The target is a gamma-glutamylcyclotransferase from Sphingomonadales, or possibly one domain of that protein. The site lies mainly on helices and loops near its N-terminus, together with segments from further along the chain. The binder is an antibody Fv.

Target sequence: MTDTLLFACGTLTLEKVHVALFGRVLDYEEDALPGYTARTVLLEDQEILSTTGSATHLSMVPSDAPGAAVQGRVMHLTEAELTRMDPHQSEHHRRTRVTLASGREAWAYLGG

Starting Fv: VH: QVQLQQSGAELVRPGTSVKMSCKAAGYVSIEAIMGWIKQRPGHGLEWIGDIILDFGFINYNEKFKVKATLTADTSSVTAYMQLSSLTSEDSAIYYCTRLDVDNIFYWGQGTLVTVSA VL: DIVMTQSPSSLAMSVGQKVTLSCKSSQSLLSSSSQKNFLAWYQQKPGQSPKMLVYFASNRLSGVPDRFIGSGSGTDFTLTISSVQAEDLADYFCQQYYSVVTTFGAGTKLELK

Predicted structure:
Amino acid sequence: MTDTLLFACGTLTLEKVHVALFGRVLDYEEDALPGYTARTVLLEDQEILSTTGSATHLSMVPSDAPGAAVQGRVMHLTEAELTRMDPHQSEHHRRTRVTLASGREAWAYLGG
Amino acid sequence: QVQLQQSGAELVRPGTSVKMSCKAAGYVSIEAIMGWIKQRPGHGLEWIGDIILDFGFINYNEKFKVKATLTADTSSVTAYMQLSSLTSEDSAIYYCTRLDVDNIFYWGQGTLVTVSA
Amino acid sequence: DIVMTQSPSSLAMSVGQKVTLSCKSSQSLLSSSSQKNFLAWYQQKPGQSPKMLVYFASNRLSGVPDRFIGSGSGTDFTLTISSVQAEDLADYFCQQYYSVVTTFGAGTKLELK
Repeated sequence: MTDTLLFACGTLTLEKVHVALFGRVLDYEEDALPGYTARTVLLEDQEILSTTGSATHLSMVPSDAPGAAVQGRVMHLTEAELTRMDPHQSEHHRRTRVTLASGREAWAYLGG
Repeated sequence: QVQLQQSGAELVRPGTSVKMSCKAAGYVSIEAIMGWIKQRPGHGLEWIGDIILDFGFINYNEKFKVKATLTADTSSVTAYMQLSSLTSEDSAIYYCTRLDVDNIFYWGQGTLVTVSA
Repeated sequence: DIVMTQSPSSLAMSVGQKVTLSCKSSQSLLSSSSQKNFLAWYQQKPGQSPKMLVYFASNRLSGVPDRFIGSGSGTDFTLTISSVQAEDLADYFCQQYYSVVTTFGAGTKLELK
């Protein structure tokens, strides 16, 4: 049986979210994504947002800063569970293969 | 530091519906859970339900599943709750909450609903 | 649903006295995954919304005075106010957020003698 790994730093770090989405608390460990930083990014066109306030999302973006890394959690899930995640993320993030600070290969939802 | 701005008080008749709103002000992330809590005078706090905004996933307290309908507009970070078939038991203050990844709950100022014949 | 039981229901105190409030849950709030207790304490003053004082049973929020001390684990939790001040007159609630359905205790009303 192959365990699928997903790295995240947003609401997927909340155990309450694990139960709500998957019906279980996922197994997870602390890890980091080197070469990235977490940034708050505007969700909508600036014109639209200026009339109603500003909605943002957290995005992991590349960083050249020495020692840059995003601290987060690597979760163990099934491929079926991961596939169910894709529709919820596709607007602003793409599922991408990454190498974590631990040396493990994992999926992450990254912008751009 | 998140400020939640709830819609104003409502005076309504039995058997009608009411819809209230809760807006997170400023530059606010959609990576959060926004929820609703009922408080009646002299009674405790009852959780109604919530929405995981970035996933669009809605959870209801079974007690309120027929009474309340939760929706959200993620582009404006605004949560809505509609209460249907109002009775005097629905007269209460309704609080909006937001749970961020920091595990801190932020509360709105409350919306007073008064159901009167 | 997880039932939250608070005691006492009300308490009258003089400024400077130590106050201990009890909160008990019908099941353990300790997560085996994180080793944290999903228990919060709130203060609510008349005409105001509840304000969170403590999360994860013992973590004080920034800006909350040091006199507020949360403790306990599993099913038994306490909020201690080591030296009550006049501004501490309020209702105090505990909340479990261990399950999807979050529940609250009935509260303790703290009054000044």

Numbering is sequential along each chain and follows no antibody scheme. Binder residues are marked HC (heavy chain) or LC (light chain), and unmarked residues belong to the target. Every structure and outcome here is computed, and none rests on a binding measurement. Each variant is built on and compared with the template, the best design up to that point.

The first variant has phenylalanine in place of HC Tyr27, arginine in place of LC Ser31, alanine in place of LC Ser34 and glycine in place of LC Ser99. Its predicted affinity stands level with that of the template. In CDR-H1, the phenylalanine still lies against Leu42 and Ser54 but leaves Thr56. In CDR-L1, the arginine turns a hydrogen bond with Glu15 into a salt bridge and reaches Val25, while the alanine trades a backbone hydrogen bond to Glu15 for contact with Tyr28. The glycine, in CDR-L3, loses the backbone bond to Lys16. Gains and losses may cancel, and the template is retained.

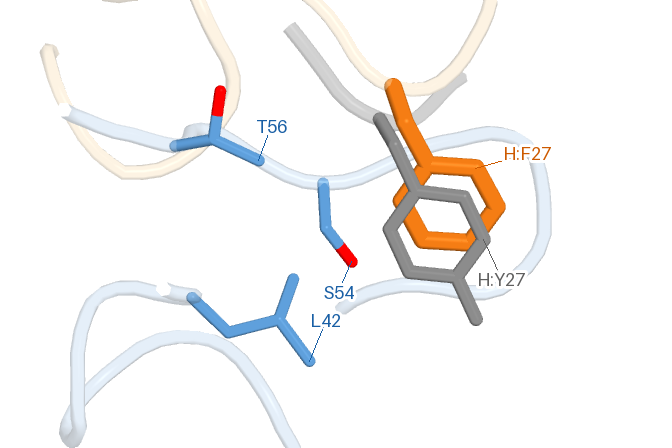
Phenylalanine in place of HC Tyr27 beside Leu42, Ser54 and Thr56, with the old side chain gray, the new one orange and target residues blue. The close-ups each come from a single predicted structure, whose polar contacts are dashed; the text follows the consensus of the predictions, so the two can differ.

With tyrosine in place of HC Asn103, in CDR-H3, modelled binding stays level. The asparagine only grazes Leu14, whereas the tyrosine rests against it and hydrogen-bonds to the Glu15 backbone. However, LC Ser99 loses its bond to Lys16, which may offset the gain. The change is not kept.

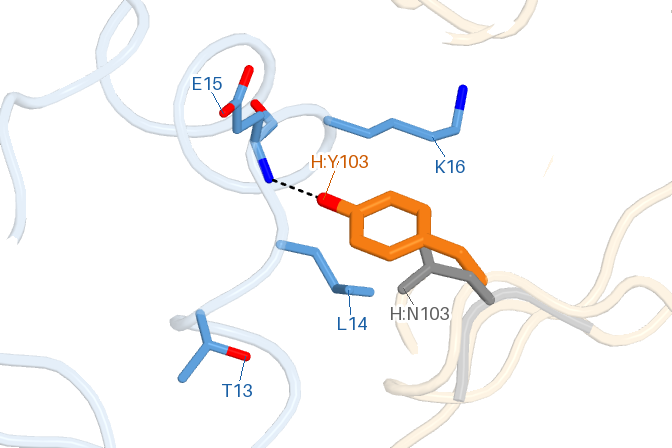
Tyrosine in place of HC Asn103, with Leu14, Glu15 and Lys16.

A variant with serine in place of HC Gly26, valine in place of HC Tyr27 and tyrosines in place of HC Phe55 and HC Phe57 is expected to bind about equally. The CDR-H1 backbone pairing moves from HC Gly26 with Ser54 to HC Val27 with Thr51. In CDR-H2, HC Tyr55 keeps Leu21, Met85 and His88 but loses Leu12 and a backbone bond to His88, while HC Tyr57 adds a hydrogen bond to the Ala20 backbone. The rearrangement brings no net benefit, so the template stands.

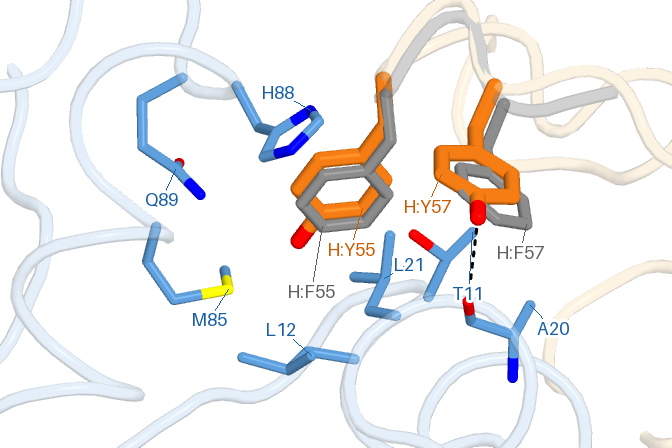
Tyrosines in place of HC Phe55 and HC Phe57, with Leu12, Ala20, Leu21, Met85 and His88.

The variant with tryptophan in place of HC Tyr27 is no different from the template in predicted binding. The larger ring retains Ser54 but gives up Leu42 and Thr56, which suggests that these contacts contribute little. It is set aside.

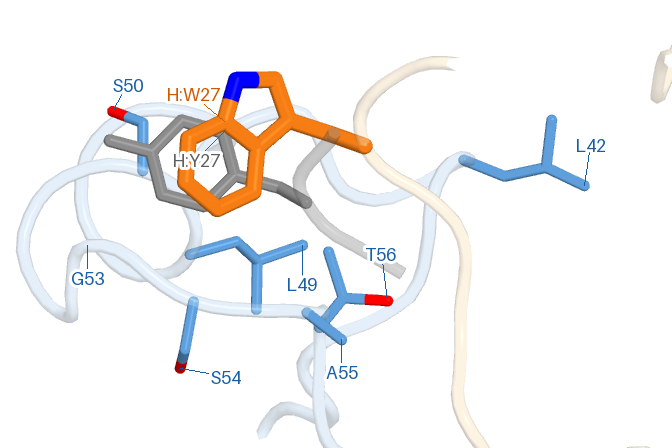
Tryptophan in place of HC Tyr27, near Leu42, Ser54 and Thr56.

Introducing phenylalanine in place of HC Tyr27, histidine in place of HC Ser29, threonine in place of LC Ser34 and valine in place of LC Ser99 reduces predicted affinity. The phenylalanine now meets only Gly53, and the other replaced positions lose their backbone hydrogen bonds to Thr56, Glu15 and Lys16, respectively. LC Ser31 also releases Glu15, and LC Lys36 comes close to the like-charged Arg73. The loss of polar contacts is a plausible cause, though no single change can be blamed, and the variant is dropped.

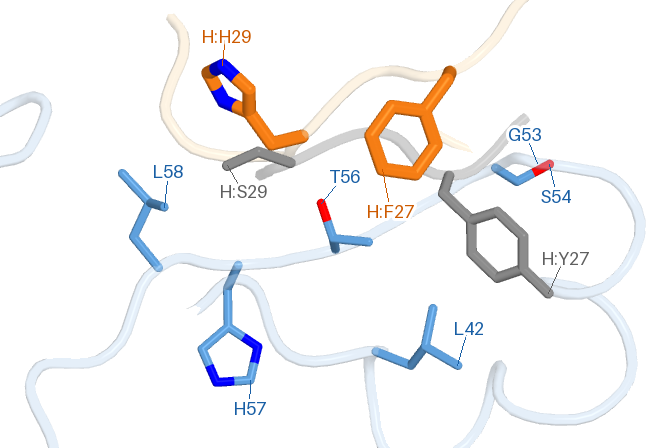
Phenylalanine in place of HC Tyr27 and histidine in place of HC Ser29, with Leu42, Gly53, Ser54 and Thr56.

With valine in place of LC Ser33, computed affinity stands above that of the template. The serine touches Tyr28, while the valine lies against both Tyr28 and Val25. A nonpolar side chain probably suits these hydrophobic neighbours better, enough to outweigh the loss of a backbone bond between HC Val28 and Ser54. This variant becomes the template.

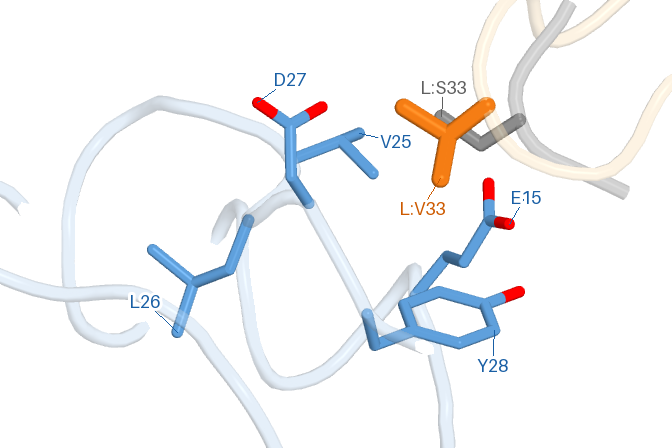
Valine in place of LC Ser33, with Val25, Leu26 and Tyr28.

With tyrosine in place of LC Phe38, in CDR-L1, predicted binding stays level. The ring remains against Glu15, and its new hydroxyl donates a hydrogen bond to that residue. Such a bond may do little more than replace one to water, and the template is unchanged.

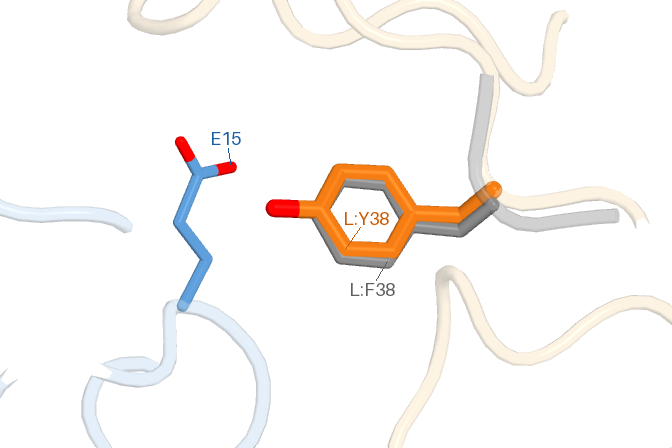
Tyrosine in place of LC Phe38, beside Glu15.

The variant with alanine in place of HC Val28 probably binds about as well as the template, according to the prediction. The valine bonds to Thr56 through its backbone, whereas the alanine has no persistent contact with the target. That attachment appears dispensable, but removing it gains nothing, so the valine stays.

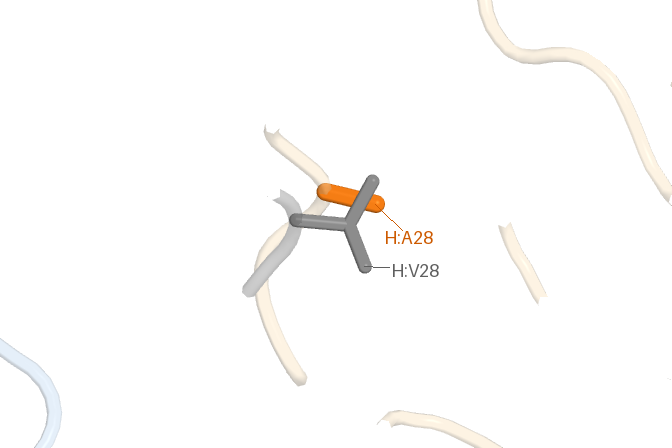
Alanine in place of HC Val28, with the old binder laid onto the new pose and no target residue near enough to draw.

A variant with asparagine in place of HC Phe57, tyrosine in place of HC Asp100, isoleucine in place of LC Ser34 and threonine in place of LC Ser99 is predicted to be a far weaker binder than the template. The small, polar asparagine largely abandons Ala20 and Leu21, and the tyrosine makes only glancing contacts. The isoleucine lies against Glu15 and Tyr28 without the serine's hydrogen bond, and the threonine loses the backbone bond to Lys16. A new salt bridge from HC Asp50 to Lys16 does not rescue the design. Losing hydrophobic cover and polar anchors together may explain the large fall, and these changes are discarded.

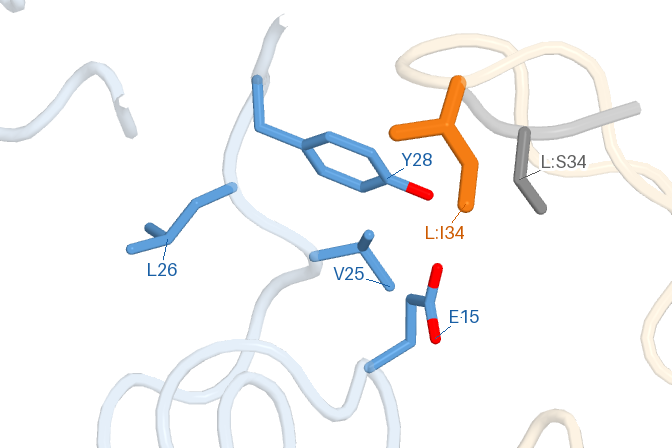
Isoleucine in place of LC Ser34, with Glu15, Val25 and Tyr28.

Serine in place of HC Val28 is neutral with respect to modelled affinity. Like alanine, it gives up the backbone bonds to Thr56 and finds no lasting partner, again suggesting that little depends on this position. It is not carried forward.

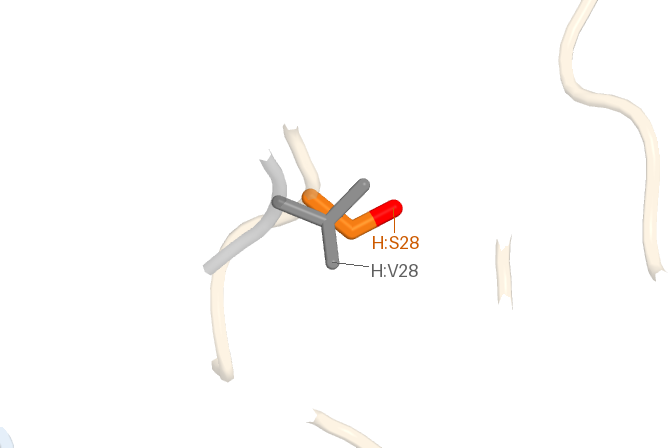
Serine in place of HC Val28, with the old binder laid onto the new pose and no target residue close enough to appear.

The next variant has threonine in place of HC Ile30, proline in place of HC Asp54, tyrosine in place of LC Phe38 and tryptophan in place of LC Tyr97. Its predicted affinity stands above that of the template. The pose shifts: the threonine leaves Thr56 and His57, and HC Val28 settles against Val41 and Leu43. The proline cannot keep the aspartate's hydrogen bond to Thr11, but HC Glu31 now bonds to that residue's backbone. LC Tyr38 again bonds to Glu15, and the tryptophan, in CDR-L3, lies along Lys16, which its predecessor hardly reached. A broad ring suits the long lysine side chain, although that contact cannot be separated from the new pose, and LC Tyr38 was neutral alone. All four changes enter the template.

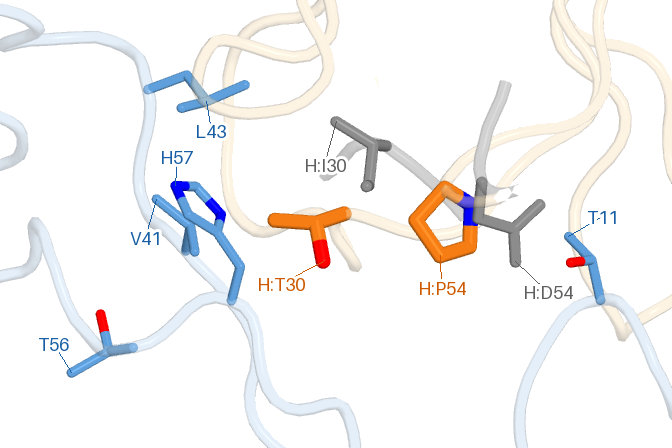
Threonine in place of HC Ile30 and proline in place of HC Asp54, with Thr11, Val41, Thr56 and His57.

With glycine in place of HC Asp100, in CDR-H3, expected binding stays level. Both residues merely brush Leu14, though neighbouring HC Leu99 loses its contact there. The acidic side chain seems to matter little, and the template is left as it is.

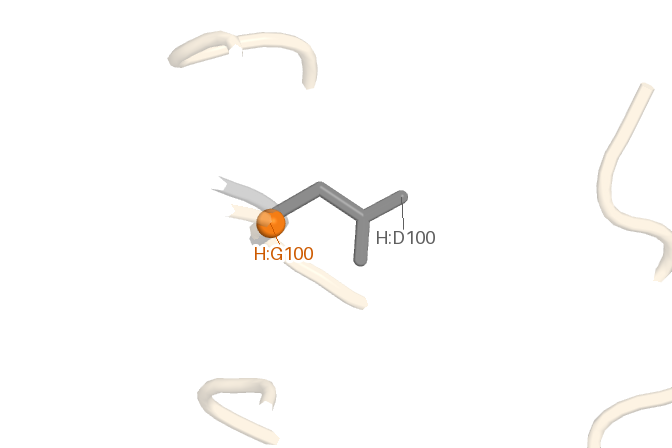
Glycine in place of HC Asp100, with no target residue near enough to draw.

The variant with tryptophan in place of HC Phe57 is likely to bind about equally in the model. The indole keeps Leu21 and exchanges Ala20 for Leu12 and His88, while the salt bridge between HC Asp50 and Lys16 disappears. Extra bulk appears to be tolerated without reward, and the change is not adopted.

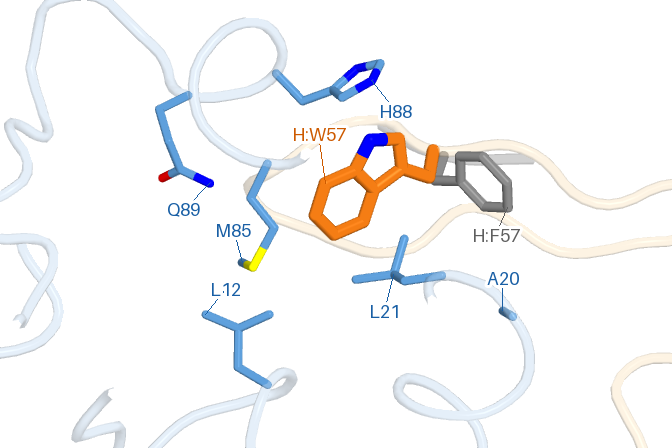
Tryptophan in place of HC Phe57, with Leu12, Ala20, Leu21 and His88.

A variant with leucine in place of HC Phe55, valine in place of HC Phe57, leucine in place of HC Val101 and tyrosine in place of HC Phe105 is predicted to be a stronger binder than the template. HC Leu55 preserves the contacts with Leu12, Met85 and His88, and HC Val57 keeps Leu21 while exchanging Ala20 for His88, so this patch seems not to need aromatic rings. In CDR-H3, HC Leu101 extends the valine's contact with Gly10 to Thr11 and Leu14, and HC Tyr105 just reaches Lys16. A closer aliphatic fit may underlie the gain, despite loss of the HC Asp50 salt bridge, but the individual contributions are unresolved. All four changes are kept.

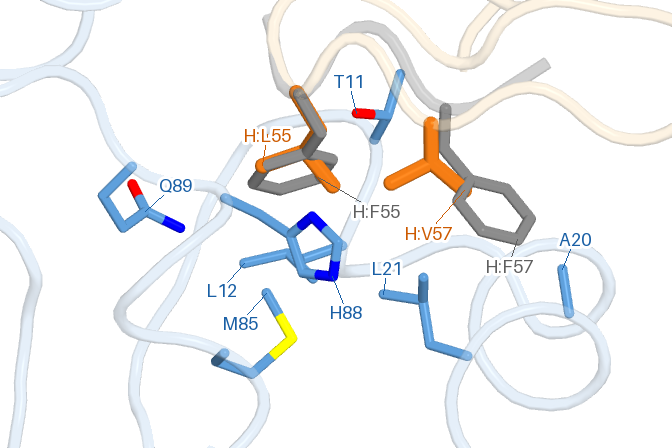
Leucine in place of HC Phe55 and valine in place of HC Phe57, with Leu12, Leu21, Met85 and His88.

This last variant is the best design overall. It is predicted to bind far better than the starting Fv, and its interface is modelled with confidence.

Final Fv: VH: QVQLQQSGAELVRPGTSVKMSCKAAGYVSTEAIMGWIKQRPGHGLEWIGDIILPLGVINYNEKFKVKATLTADTSSVTAYMQLSSLTSEDSAIYYCTRLDLDNIYYWGQGTLVTVSA VL: DIVMTQSPSSLAMSVGQKVTLSCKSSQSLLSSVSQKNYLAWYQQKPGQSPKMLVYFASNRLSGVPDRFIGSGSGTDFTLTISSVQAEDLADYFCQQWYSVVTTFGAGTKLELK

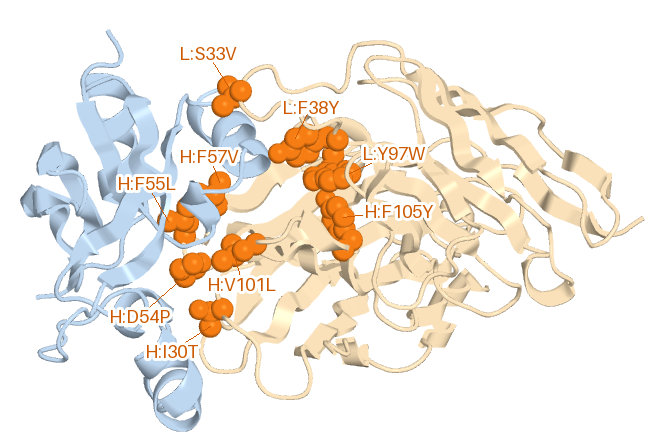
The final complex, with the target pale blue, the binder pale orange and side chains that differ from the start shown as orange spheres.

Against this target, the predictions favor nonpolar side chains arranged around a few polar anchors. Leucine and valine at HC positions 55 and 57 cover Leu12, Leu21, Met85 and His88, while HC Ile33, HC Ile52 and HC Leu101 cover the stretch from Gly10 to Val17. Valine at LC position 33, against Val25, Leu26 and Tyr28, is the only change shown to improve predicted binding by itself. Among the anchors, Thr11 takes hydrogen bonds from HC Glu31 and the HC Leu53 backbone, and Glu15 takes them from LC Ser31, LC Ser34 and LC Tyr38. Lys16 is held by the ring of LC Trp97 and the backbones of LC Ser99 and LC Val100.

The predictions offer no reward for larger rings at HC positions 27 and 57, or for smaller residues at HC position 28. They also caution against branched side chains at LC positions 34 and 99 and a small polar residue at HC position 57, although these appear only in combined variants and their separate costs are unknown.